Researcher: The target is the mannitol repressor from Pseudomonadota. Its sequence is MNFDDLSSEELDQHVMERLVFAEEELSPILKGHLFIEKVLETLISRNLVEPKAFFRSTRSYDLKVDLAFAMGLLNNKYYSAFKAINKVRNNYAHKHDYKVTLEELNAFKFDWVEVQNKAFAVACEKSIGEGASIATMFLCWKAIHLLDKQED

The starting minibinder is RIDEMLDRMEEKFAKFELLSSEVDSDNERAARIKRSMKKYIAMILGNILFYASTGRNDKKALERLDKKLDKIEKRMDKRIDEIEEVLKEEEKRR

The two are predicted to dock like this:
């Protein structure tokens, strides 16, 4: 289906159902982790001659982030942040009482402007969950810049 | 450029989050505005991912994406205005 044939409301529903919000019950960190994984798959695929051969088997997030870094598709800041969210996601998936820490969320950030730093600080004052949500969203926003830039 | 649009919208989202944090937690109008903003963020992320993943990176596809993002940004602007109105109304009552 072509996005150009959809009204704004139909596009919203289509996008939410297929690309970003397939799992409405998932936490913001789990949703962001899934989004970043799709970004990594897109980046890798665009830079392989035969991406089907690589993706014939299920590939872990760790493998994809390491491969993207090794291929020069991520700089050190992106690599570090993408590893950090994976660590947090794994903790959520495997620990019943896990609560993310401020230190862990700070590992998501790089190159934030003043208003982003302020928004994160205020969110964390309300709860670490609010801080997690906004830090994850800012990281997803960093990730989509990779999709727009191909010269790096 | 899409990069410049994304940077601008990211700053608007951060501004919105900062403003919305000052609104009372039980304000139902503010809650609806926050849900709309989350939807617009999801739309931006999804549209960029869809564009990048479909392999249709031609000039026309980029122009269509740019127009869609411009519409979404205008909706974000409206939600920022609305949350500012809510904040002003709450400040008057204090």
């Amino acid at each position: 289906m072509n996005f150009d044939d959809l009204s704004s409301e139909e596009l919203d529903q289509h996008v939410m159902e297929r690309l970003v919000f397939a799992e409405e019950e998932l936490s913001p960190i789990l949703k962001g982790h899934l989004f970043i994984e799709k970004v990594l798959e897109t980046l890798i695929s665009r830079n392989l001659v035969e991406p089907k051969a690589f993706f014939r088997s299920t590939r872990s997030y760790d493998l994809k982030v390491d491969l993207a870094f090794a291929m020069g598709l991520l700089n050190n800041k992106y690599y570090s942040a993408f590893k950090a969210i994976n660590k947090v996601r794994n903790n959520y998936a495997h620990k019943h009482d896990y609560k993310v820490t401020l230190e862990e969320l700070n590992a998501f950030k790089f190159d934030w402007v003043e208003v982003q730093n302020k928004a994160f600080a205020v969110a964390c004052e309300k709860s670490i969950g609010e801080g997690a949500s906004i830090a994850t969203m800012f990281l997803c926003w960093k990730a989509i810049h990779l999709l727009d830039k191909q010269e790096d | 450029r899409i990069d410049e649009m994304l940077d601008r919208m990211e700053e608007k989202f951060a501004k919105f989050e900062l403003l919305s944090s000052e609104v009372d937690s039980d304000n139902e109008r503010a809650a609806r505005i926050k849900r709309s903003m989350k939807k617009y963020i999801a739309m931006i992320l999804g549209n960029i991912l869809f564009y990048a993943s479909t392999g249709r990176n031609d000039k026309k596809a980029l122009e269509r994406l740019d127009k869609k993002l411009d519409k979404i940004e205008k909706r974000m602007d409206k939600r920022i205005d609305e949350i500012e109105e809510v904040l002003k109304e709450e400040e008057k009552r204090r």

Where does it sit?

Modeller: On a mostly helical surface. Binder helix 1 runs across target Q116, F138, W141 and H145, while helix 2 covers target F35, W141, I144 and L147. All structures and binding effects here are computed, judged from a predicted interface rather than measured.

Researcher: With the start as the reference, what does M43F do?

Modeller: Predicted affinity is about the same. Neither side chain makes lasting contact with the target from this helix 2 position, and the reference stays.

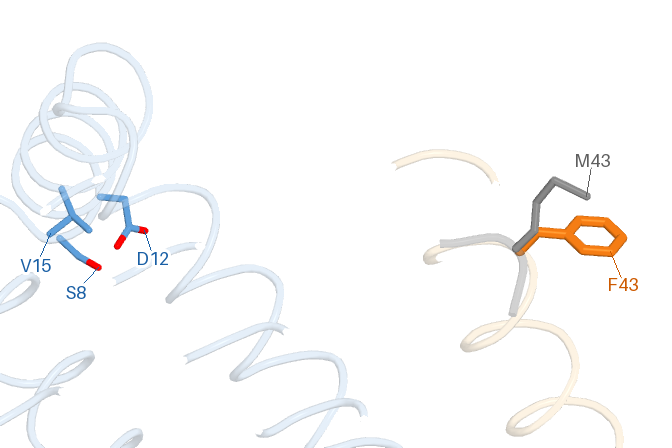
M43F near target S8, D12 and V15, with the old side chain gray, the new one orange and target residues blue. Throughout, dashed lines are the polar contacts of just the one model drawn; the text goes by what most predictions agree on, which may be fewer bonds.

Researcher: And E11S/L49D?

Modeller: Computed binding falls sharply, and the binder cannot be placed reliably. In the reference, binder E11 touches target V113, and L49 nestles among target F35, K38, V39 and L147. A carboxylate probably suits that largely greasy patch poorly, though the swaps aren't separated.

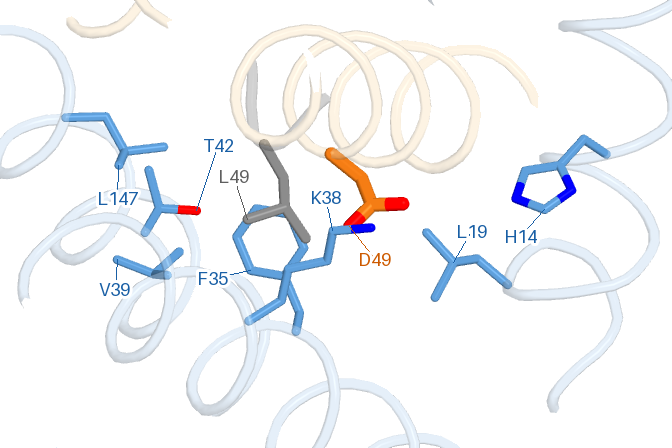
L49D with target F35, K38, V39 and L147.

Researcher: What about L6Y/G46F/I48L?

Modeller: That design is predicted to bind worse. Binder Y6 lies against target W141 and F46 reaches target F35, but position 48 loses target L147. The binder shifts, and its D3 loses hydrogen bonds to target H145 and D148. The added bulk may unseat the helices.

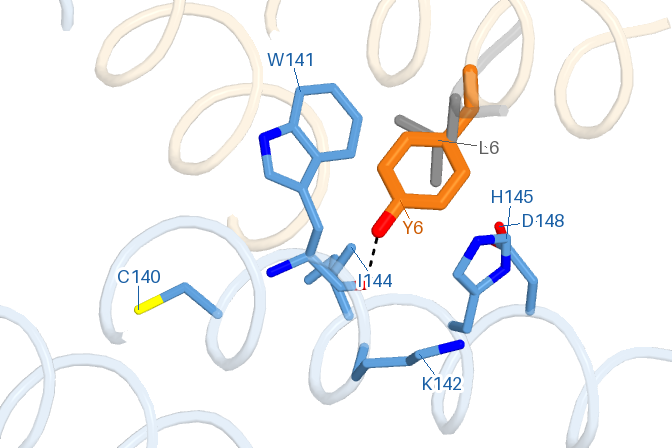
L6Y beside target W141, I144 and H145.

Researcher: M43S/F50N/K68I?

Modeller: These swaps are predicted to be tolerated, without gain, so they aren't kept. None of these helix 2 and 3 positions consistently touches the target, before or after.

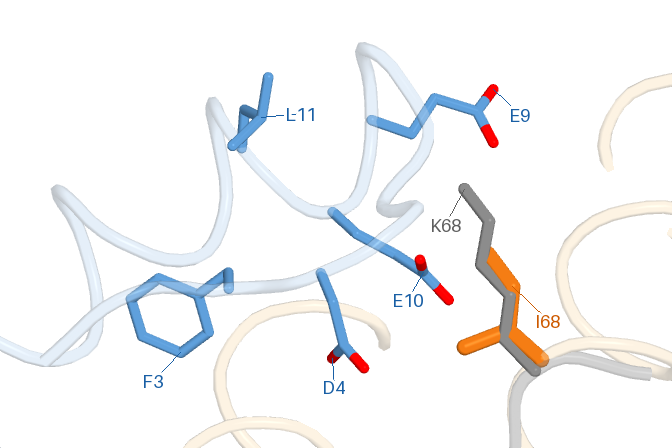
K68I with target F3, D4 and E9.

Researcher: How does L18S/M43V fare?

Modeller: It comes out far behind in the prediction, with no dependable binding arrangement. Binder L18, on helix 1, rests against target K118, A119 and V122. Since position 43 accepts other swaps, trading that leucine for a small polar serine is the likelier cause.

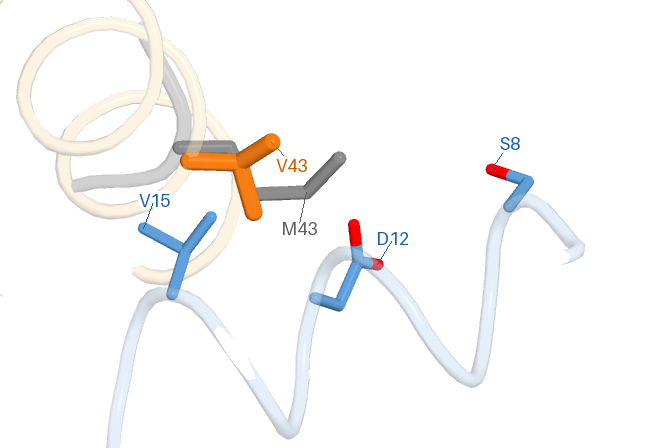
M43V overlaid on the reference pose, near target S8, D12 and V15.

Researcher: And A14S/R64Y/R75S?

Modeller: Predicted affinity is much lower, and the placement is again uncertain. Binder A14 tucks against target V115, Q116 and F138, whereas the helix 3 arginines have no stable target partners. A hydroxyl may be costly to bury there, although the other swaps could affect the fold.

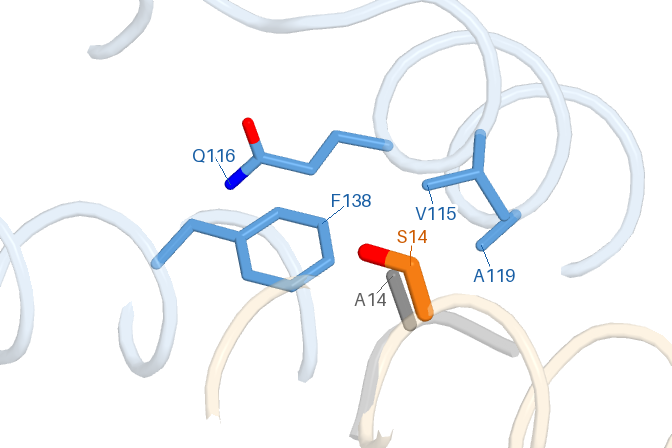
A14S overlaid on the reference pose, with target V115, Q116 and F138.

Researcher: What happens with S21D/L45V/F50L?

Modeller: Computed binding drops steeply. The binder shifts, its D21 forming a salt bridge with target K126 but also approaching negatively charged target E130, while L50 meets target L11. Position 45 trades target C140 and W141 for V20 and F21, so valine may be too short for the original patch.

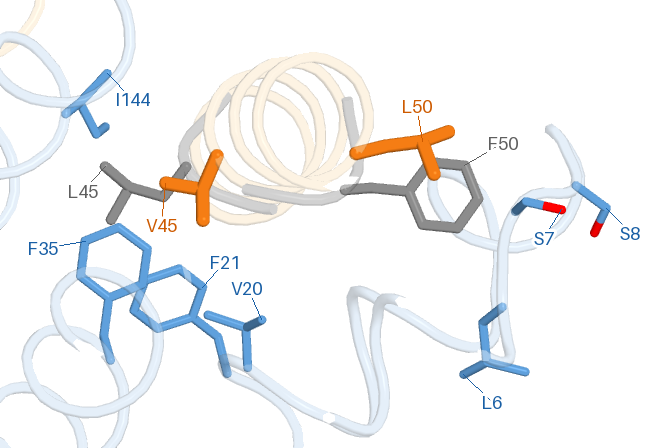
L45V and F50L with target S8, V20, F21, F35 and I144.

Researcher: D3N/I44F/F50E?

Modeller: The combination is predicted to be damaging. Asparagine at binder position 3 removes a negative charge near target D148 but loses the hydrogen bond to target H145. Binder F44 still meets target W141, and E50 has no regular partner. Nearby, L45 loses target C140 and I48 loses target L147, perhaps because the larger ring disturbs their fit.

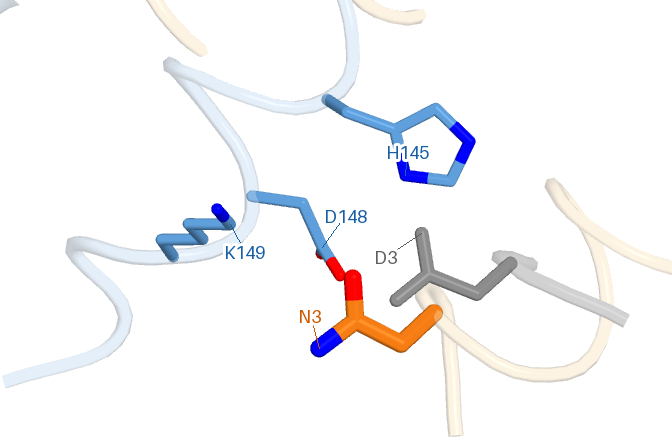
D3N beside target H145, D148 and K149.

Researcher: What about S20A/Y51W?

Modeller: This design is predicted to bind better and becomes the reference. Binder position 20 only grazes target K126 either way. W51 brushes target L147 and D148, where tyrosine has no lasting contact, and binder S53 gains a hydrogen bond to target T42. The indole's reach and alanine's preference for helices could both contribute.

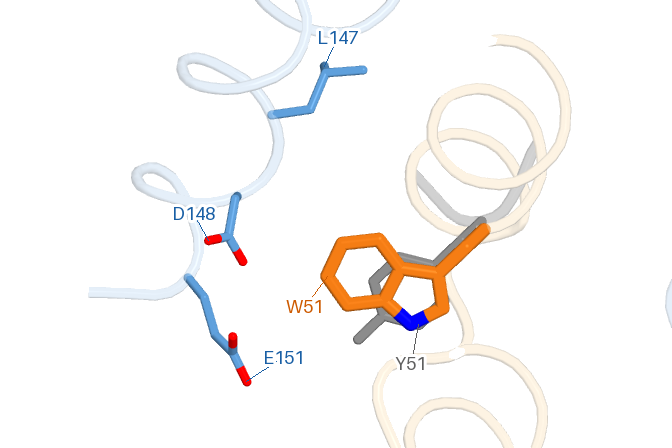
Y51W with target L147, D148 and E151.

Researcher: And E10D alone?

Modeller: It is predicted to bind far worse, leaving no trustworthy pose. Binder E10 hydrogen-bonds to target Q116 and lies against target W141. Aspartate keeps the charge but is a methylene shorter, suggesting that reach matters; it also favors helices less.

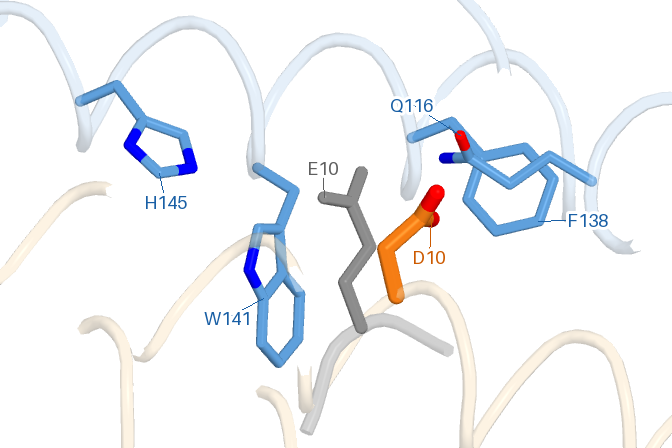
E10D overlaid on the reference pose, with target Q116, F138 and W141.

Researcher: L45D?

Modeller: Computed binding goes far down. Binder L45 fits among target F35, C140, W141 and I144. Aspartate keeps F35 and hydrogen-bonds to W141 but loses the others, and binder E10 loses its hydrogen bond to target Q116. The new bond probably cannot repay putting a charge in a hydrophobic patch.

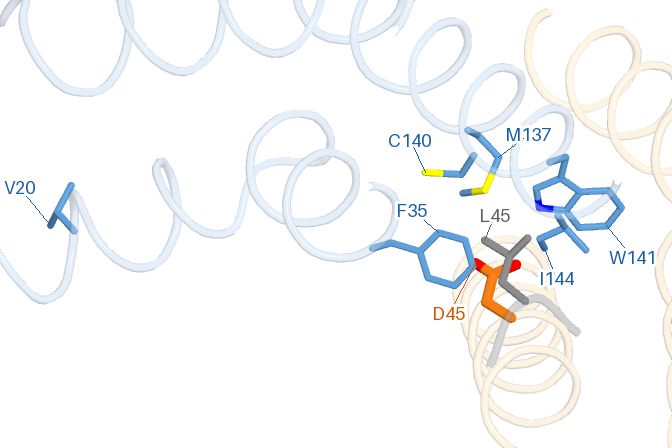
L45D among target F35, C140, W141 and I144.

Researcher: How about L18I?

Modeller: Predicted affinity is higher, so the swap joins the reference. Isoleucine keeps target K118 and A119 but gives up V122. Elsewhere, binder E10 gains target F138 and A42 gains target L19. The local contacts don't explain the improvement; the branched side chain may subtly reseat the helix.

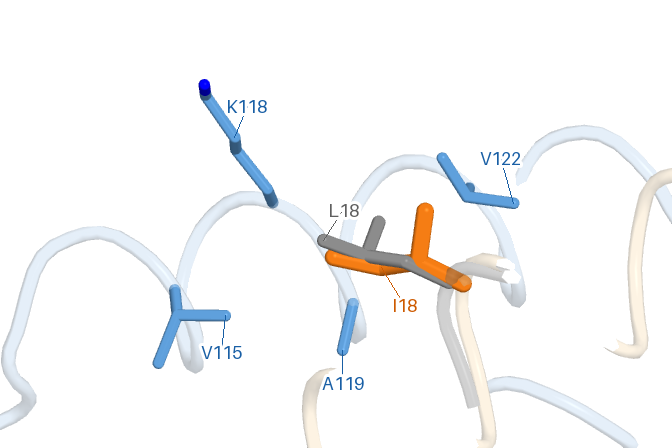
L18I with target K118, A119 and V122.

Researcher: And I44L/L45F/A52G?

Modeller: It comes out ahead in the prediction and becomes the reference. Binder L44 retains target W141, while F45 keeps leucine's partners and adds target F21 and M137. Position 52 exchanges contact with target L147 for a backbone hydrogen bond to target R46, and the binder shifts. The ring plausibly fills the hydrophobic patch more fully, but no swap can take sole credit.

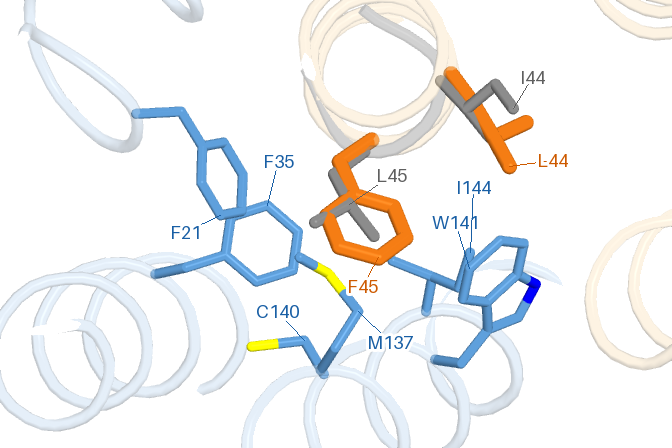
L45F and I44L with target F21, F35, M137 and W141.

Researcher: What does E10M/A14I/I41R do?

Modeller: It is predicted to be severely damaging. Binder M10 loses the hydrogen bond to target Q116 and contact with target F138. I14 keeps alanine's partners, possibly crowding them, and R41 loses target W141 while bringing charge beside target M137. Any of these could contribute.

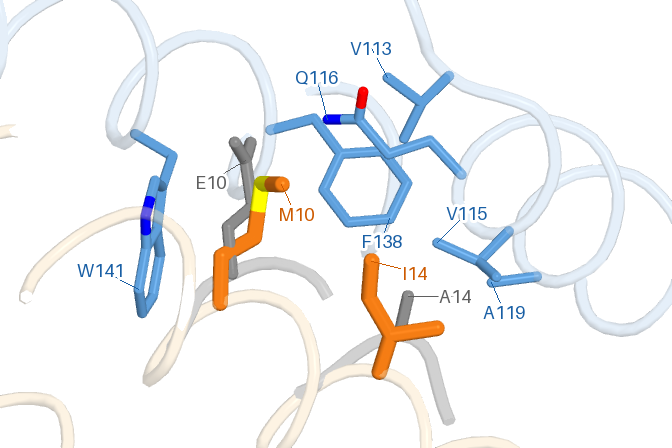
A14I and E10M with target V115, Q116, F138 and W141.

Researcher: S21A/I41V/R75K?

Modeller: Computed binding is essentially unchanged, so the reference stands. Binder V41 still touches target M137 and W141, and position 75 stays out of the interface. A21 loses a backbone hydrogen bond to target K126, which appears dispensable here.

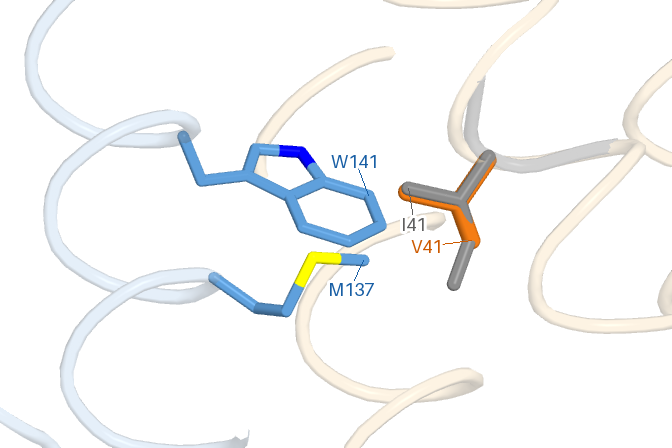
I41V with target M137 and W141, the old binder overlaid on the new pose.

Researcher: Which design is best overall?

Modeller: The one carrying L18I/S20A/I44L/L45F/Y51W/A52G. It is predicted to bind far better than the start, with a confidently modelled interface. Its sequence is RIDEMLDRMEEKFAKFEILASEVDSDNERAARIKRSMKKYIAMLFGNILFWGSTGRNDKKALERLDKKLDKIEKRMDKRIDEIEEVLKEEEKRR

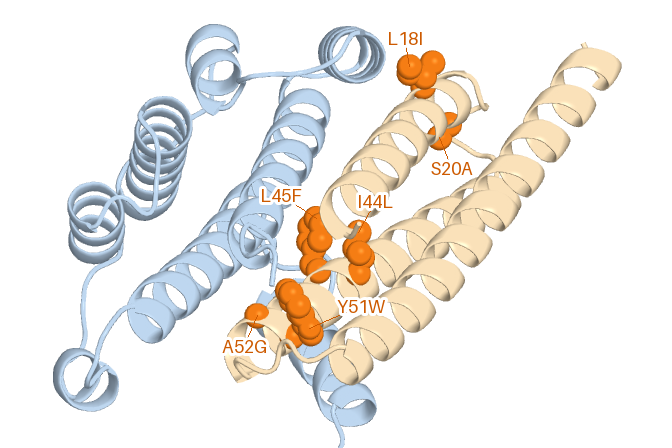
The final complex, target pale blue and binder pale orange, with side chains that differ from the start as orange spheres.

Researcher: So what does this target want from a binder?

Modeller: The predictions favor a hydrophobic helix 2 face, at binder positions 41, 44, 45, 48 and 49, over the patch around target F35 and W141. Position 45 suits leucine or phenylalanine, while 41 accepts isoleucine or valine. On helix 1, they favor glutamate at 10 reaching target Q116, isoleucine at 18 and probably a small alanine at 14. Binder A20, L44, F45, W51 and G52 are supported only as parts of combined swaps, and position 43 appears permissive.

They disfavor shortening binder E10 or putting aspartate at 45. Less directly, they argue against charge at 41 or 49, serine at 14 or 18, valine at 45, and added aromatic bulk at 6, 44 or 46.